# Reading the interface of a minibinder against a GFA family protein

A tryptophan on one of the target's strands is the landmark of this site, with a second tryptophan on a nearby loop. The target is a GFA family protein from Gammaproteobacteria, possibly just one domain of it, and the binder is a helical miniprotein of 67 residues. Every structure here is modelled, and every verdict on binding is a prediction from that model, not a measurement.

Target sequence: MKDYAKGSCLCKNIQFRINFPSKWVAHCHCEKCRKTHGAGYVTWVGIEDSKFHITTGEKIVQWYKSSAEAQRGFCQSCGSSLFFKSSEWPNEIHIALGVFDDPMDKSPSNNAFFENHVDWMPIDEQLNIVNP

Starting binder: GKEPTAAEADELYSILVFNLTREERERMERGPAAISAEFLARVLKRDAPRMSKRNRDRVRQIIRRIA

Computed backbone of the complex, before any changes:
């Protein structure tokens, strides 16, 4: 396996890469993730800031401040929701697994914010079930 | 006692990340030397009901190796 993974938004105007290892992969069931992505949960990859690079289209990423602590990055051209940053995770960027074009080095380990899960979405019971 | 290997420390962070407080995440990020059997046992005792059997067993396996 190569030591990096690339990803992009739907329109490809934003392209990025990360260097392995990723820190974690988890399913987030919180309401903000569900609303932002129109999904039953969002699978995120935690990446150390120094291992993440936007290679094309950095100025096309628009950031929405979703709380006092957090902002969510999306492509202003096509609407793809890509990134999450929070002061609670000061050295990490979180990237939606679904926008990677290459395989990830880890599988999901957790169902986070599970109190907000929707009953129509199947869950992997072999993962931790947590409410941070 | 031993330290976790770099690979074990990476795996432990991935398993435990949403059970840890911010301070505990920072502790683990300092490196394998900050990850003692006693620290892991404390987290496991606190959080076992929220962990899968597979993940609890893996953490216990590492604790036994480094204790």
């Amino acid at each position: 396996m190569k030591d990096y993974a690339k990803g992009s938004c739907l329109c490809k105007n934003i392209q990025f890469r990360i260097n392995f290892p990723s820190k974690w992969v988890a399913h987030c069931h919180c309401e903000k993730c569900r609303k932002t992505h129109g999904a039953g949960y969002v699978t995120w990859v935690g990446i150390e800031d120094s291992k993440f690079h936007i290679t094309t289209g950095e100025k096309i990423v628009q950031w929405y401040k979703s709380s006092a602590e957090a902002q969510r990055g999306f492509c202003q051209s096509c609407g793809s929701s890509l990134f999450f940053k929070s002061s609670e995770w000061p050295n990490e960027i979180h990237i939606a697994l679904g926008v990677f074009d290459d395989p990830m080095d880890k599988s999901p380990s957790n169902n986070a914010f599970f109190e907000n899960h929707v009953d129509w979405m199947p869950i992997d019971e072999q993962l931790n079930i947590v409410n941070p | 006692g031993k330290e976790p290997t770099a690979a074990e420390a990476d795996e432990l962070y991935s398993i435990l990340v949403f059970n840890l407080t911010r301070e505990e995440r920072e502790r683990m990020e300092r490196g394998p030397a900050a990850i003692s059997a006693e620290f892991l046992a404390r987290v496991l005792k606190r959080d076992a009901p929220r962990m899968s059997k597979r993940n609890r067993d893996r953490v216990r396996q590492i604790i036994r190796r480094i204790a």

The two tryptophans are target W24 and W89. Binder helix 1 lays Y13, S14, V17 and F18 against W24, and V17 and F18 also reach W89. Helix 2 meets target K23 and the S87 to P90 loop, while binder residues 50 to 55 follow the target's C-terminal stretch from Q126 to I129.

Each mutant is built on and compared with the reference, meaning the best design so far.

## 1. Y13->K + N55->E

Bottom line on Y13->K + N55->E: much poorer predicted binding. In the reference, binder Y13 on helix 1 rests against target K23 and W24 and hydrogen bonds to E92, while N55 on helix 4 hydrogen bonds to target N128.

The model cannot place this mutant with confidence, so there are no new contacts to inspect. Lysine plausibly suffers from lacking a ring and bringing positive charge near K23, and glutamate cannot donate a hydrogen bond as asparagine can. Either or both could be responsible, and neither is kept.

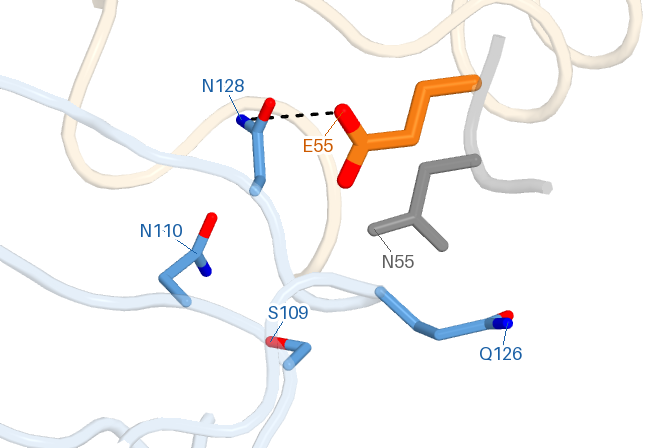
Binder N55->E near target S109, N110, Q126 and N128, with the old side chain in gray, the new one in orange and target residues in blue. Here and below, any dashes link polar atoms that lie close in one sampled model; the text counts only contacts that most of the models share.

## 2. R50->Q + Q61->E

Following R50->Q + Q61->E, the binder is predicted to bind more strongly. Position 50, on helix 3, keeps its main-chain hydrogen bond to the backbone of target I129, and the glutamine adds a bond to the backbone of N131. Position 61, on helix 4, makes no lasting contact before or after.

A shorter polar side chain may suit this backbone better than arginine, although the two mutations arrive together and cannot be credited separately. Both go into the new reference.

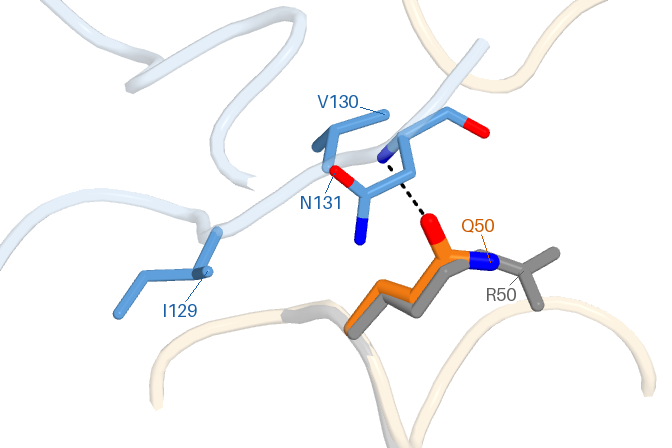
Binder R50->Q beside target I129, V130 and N131.

## 3. Y13->W

The Y13->W mutation severely compromises predicted affinity. Tryptophan still touches target K23, but the tyrosine's contact with W24 and its hydrogen bond to E92 are gone. Further away, binder I15 loses its backbone bond to target N110, and R25 loses both a salt bridge and a backbone bond to target E88.

My reading is that the larger ring fits badly and disturbs how the neighbouring helices sit. Being aromatic is evidently not enough here, and Y13 stays.

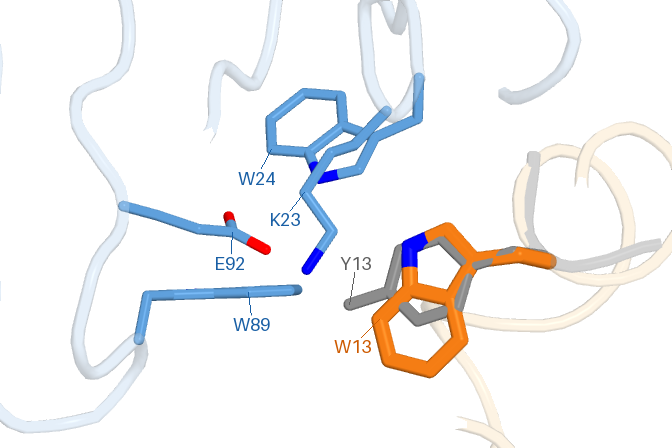
Binder Y13->W among target K23, W24, W89 and E92.

## 4. Q50->F

If Q50->F were made, binding would probably be compromised. The main-chain bond to target I129 survives, as it needs no particular side chain, but phenylalanine has no polar group to reach the N131 backbone. Binder R54 gains a bond to the backbone of target Q126, which apparently does not compensate. This suggests that the polar tip at position 50 is useful, and the reference keeps Q50.

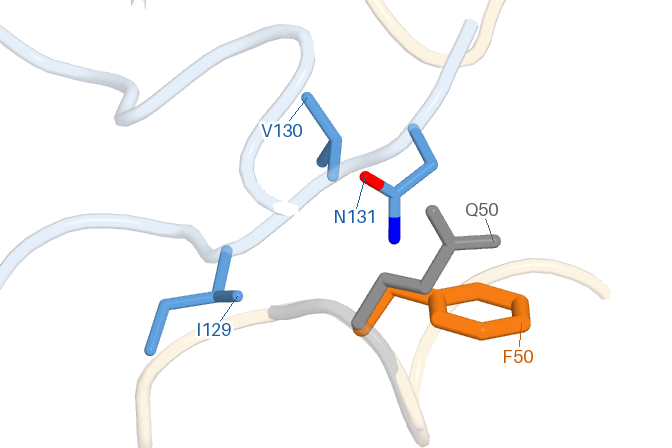
Binder Q50->F next to target I129, V130 and N131.

## 5. N19->L

From what the model says, N19->L likely enhances binding. Both side chains sit against target V130 from helix 1, so the partner is unchanged and the difference is probably chemical. Leucine offers valine a hydrocarbon surface, whereas asparagine places an amide against a group that cannot hydrogen bond with it.

The gain comes despite losing the salt bridge from binder R25 to target E88. L19 joins the reference.

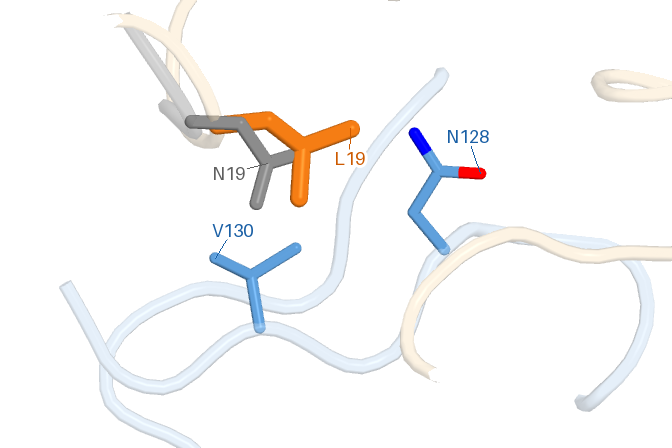
Binder N19->L near target N128 and V130.

## 6. K45->E

Bottom line on K45->E: predicted binding is essentially unaffected. This reverses a charge on helix 3, but neither side chain has a steady partner on the target, which probably explains the indifference. K45 is retained.

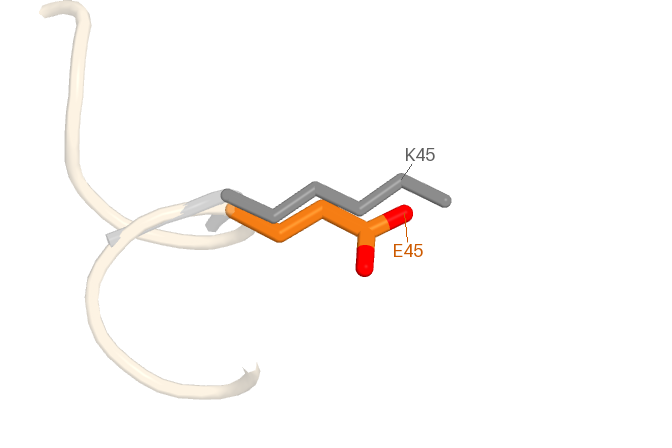
Binder K45->E, with no target residue close enough to draw.

## 7. A9->S + E29->Q

Following A9->S + E29->Q, the binder is expected to hold the target about as strongly as before. Position 9 on helix 1 makes no steady contact either way. On helix 2, E29 forms a salt bridge with target K23 but also sits near the negative E92.

Glutamine turns the salt bridge into a hydrogen bond and removes the like-charge pairing, so the two effects may cancel. Neither mutation is carried forward.

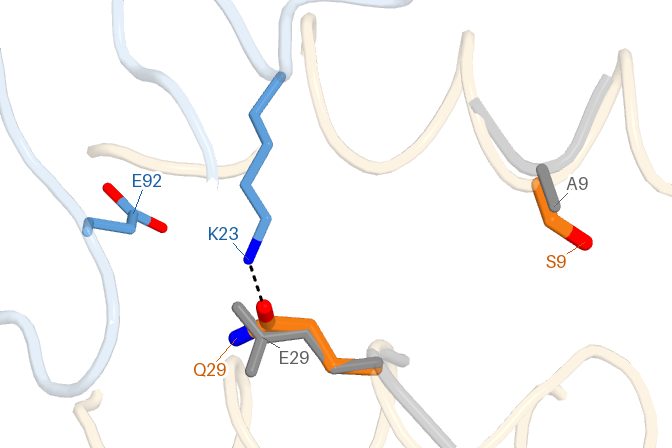
Binder E29->Q and A9->S, with target K23 and E92.

## 8. L16->F

The L16->F mutation lowers predicted affinity. Neither residue makes steady contact with the target, so the contacts do not explain this one. Position 16 lies amid the binding residues of helix 1, and a bulkier ring might upset the binder's own packing, but that is a guess. L16 stays.

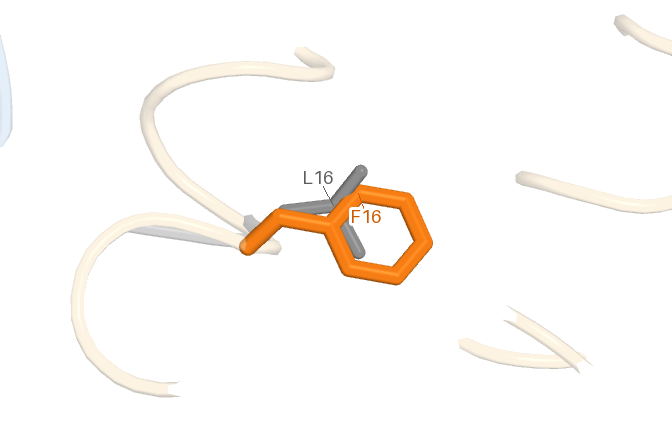
Binder L16->F, with no target residue within drawing range.

## 9. E29->Q

If E29->Q were made alone, binding would probably be untouched. Again, a neutral hydrogen bond to target K23 replaces the salt bridge, and the unfavourable pairing with E92 disappears. With A9->S out of the picture, we can see that position 29 needs no charge in this model. The reference keeps E29.

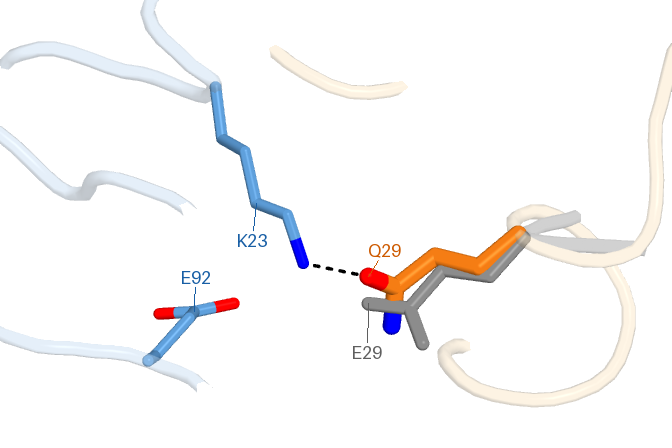
Binder E29->Q beside target K23 and E92.

## 10. E38->A + F39->L

From what the model says, E38->A + F39->L likely has no real effect on binding. The pair removes a charge and an aromatic ring from helix 3, at positions that do not engage the target in either version. Neither is adopted.

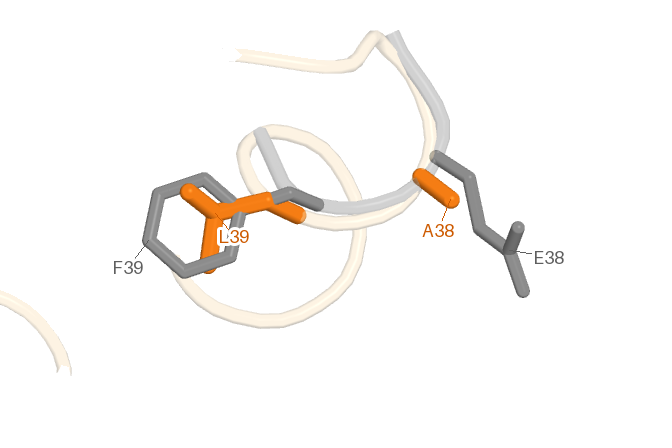
Binder E38->A and F39->L, with no target residue near enough to show.

## 11. A9->S

Bottom line on A9->S by itself: about the same predicted binding. Although binder D10 next door forms a salt bridge with target K106, the new hydroxyl finds no steady partner on the target. Alanine remains.

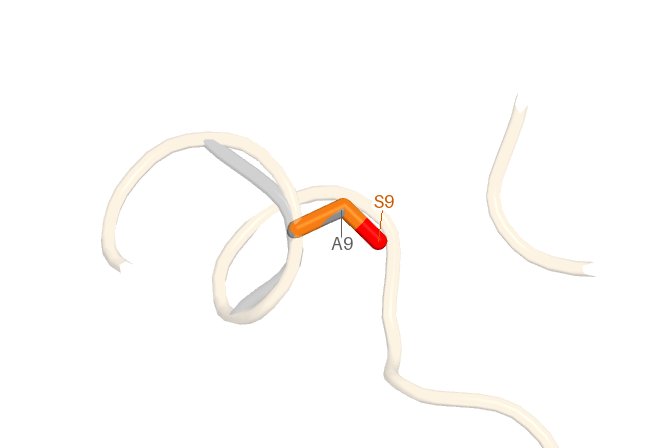
Binder A9->S, with no target residue close enough to appear.

## 12. Q50->E

Following Q50->E, the binder is modelled to bind about as strongly as before. Glutamate preserves everything glutamine does in the current reference: the main-chain bond to target I129, contact with V130 and the hydrogen bond to the N131 backbone.

The two side chains have nearly the same shape, and both can accept a hydrogen bond. Set beside phenylalanine, this points to reach and polarity mattering more than a negative charge. Q50 stays.

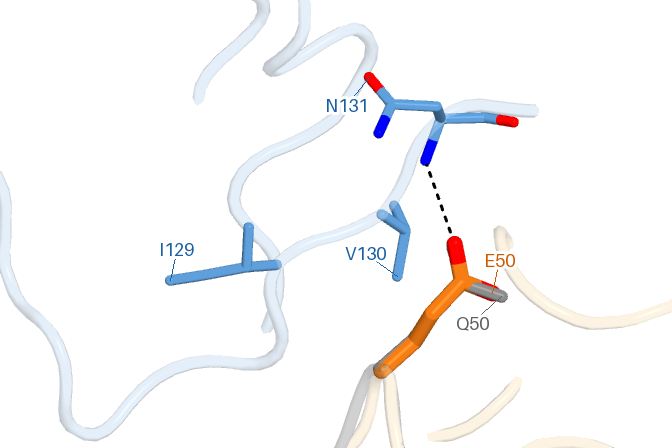
Binder Q50->E alongside target I129, V130 and N131.

## 13. I15->V

The I15->V mutation spares predicted affinity. This helix 1 residue hydrogen bonds to target N110 and N128 through its backbone, and valine does the same. Trimming one carbon from the side chain would be expected to cost little in that arrangement. The reference retains I15.

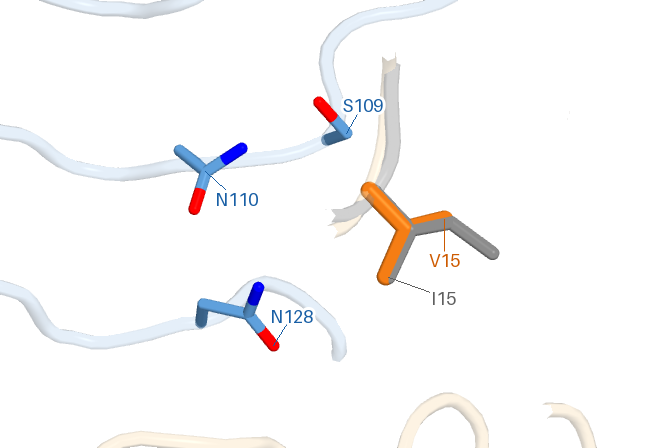
Binder I15->V near target S109, N110 and N128.

## 14. A9->S + A33->E

If A9->S + A33->E were made, binding would probably be much the same. Serine again has no target partner, and the glutamate, in the loop after helix 2, finds none either. Both alanines are kept.

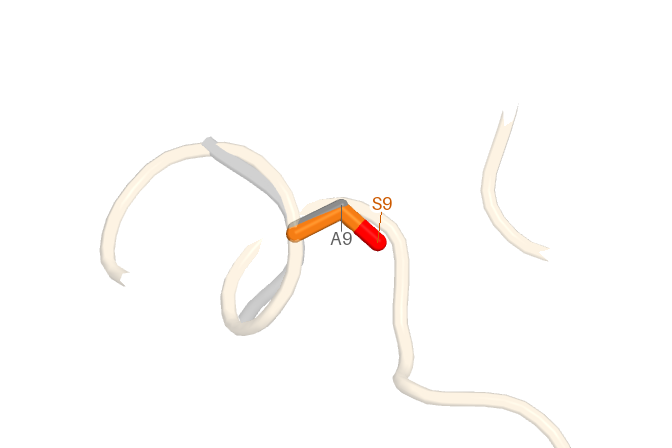
Binder A9->S, with no target residue in range to draw.

## 15. A9->S + T21->S

From what the model says, A9->S + T21->S likely leaves binding unchanged. Position 21 lies in the loop between helices 1 and 2, where serine keeps the hydroxyl and drops a methyl group. Neither position steadily touches the target before or after, and the reference stands.

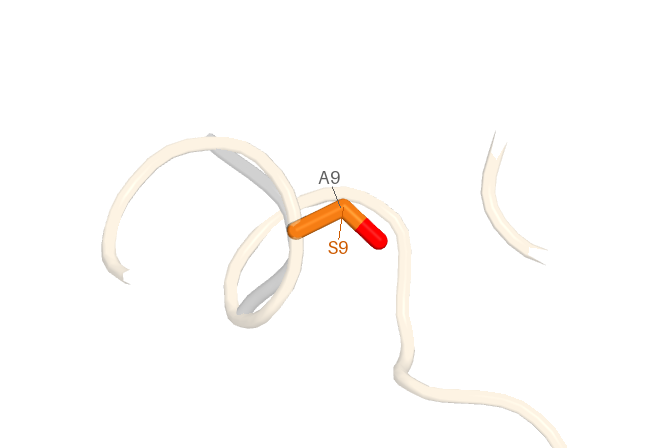
Binder A9->S, shown without target residues because none is close enough.

## 16. V17->H + M51->L

Bottom line on V17->H + M51->L: poorer predicted binding. Histidine keeps valine's contact with target W24 and W89 and adds hydrogen bonds to both. In the loop after helix 3, however, leucine only grazes target N128, where methionine rested against it. Binder S52 also stops packing against target Q126, while R25 regains its salt bridge with E88.

Burying a polar ring against the tryptophans may cost more than its bonds repay, or branched leucine may loosen the loop. The pair cannot tell us which, and both are dropped.

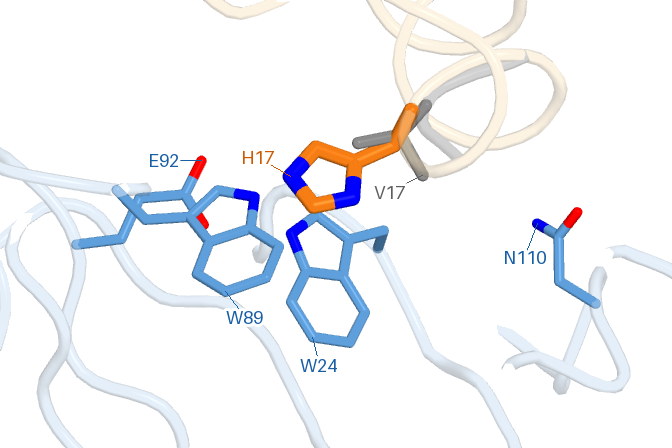
Binder V17->H among target W24, W89, E92 and N110.

## What this target wants from a binder

The best design is the reference from mutant 5, carrying N19->L + R50->Q + Q61->E. It is predicted to bind far better than the start, with a confidently modelled interface.

Final binder: GKEPTAAEADELYSILVFLLTREERERMERGPAAISAEFLARVLKRDAPQMSKRNRDRVREIIRRIA

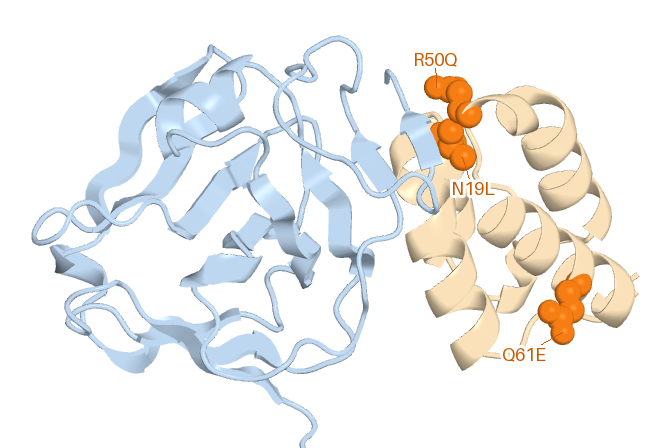
The whole final complex, with the target in pale blue, the binder in pale orange and the side chains that differ from the start as orange spheres.

The predictions favor a helix that covers target W24 and W89 with well-fitted, largely nonpolar side chains. Binder F18 is its centre, touching both tryptophans plus A26, N110, A112, V130 and P132, though it is never varied. Beside it, keep V17, put leucine at 19 against target V130, and keep tyrosine at 13 against K23 and W24. That tyrosine's bond to E92 is absent from the final model, so its shape may be what counts.

Along the target's C-terminal stretch, the favored pattern is hydrogen bonding, much of it to backbone. Position 50 does well with glutamine or glutamate reaching target N131, while binder M51, S52, R54 and N55 hold the Q126 to N128 segment. Charge looks negotiable at position 29, and the changes tried at 9, 15, 21, 33, 38, 39 and 45 are tolerated.

The predictions argue against tryptophan at 13, phenylalanine at 16 or 50, and the pairs Y13->K + N55->E and V17->H + M51->L. On this surface, they appear to reward a side chain that matches its neighbours in size and polarity over one that simply adds bulk or hydrogen bonds.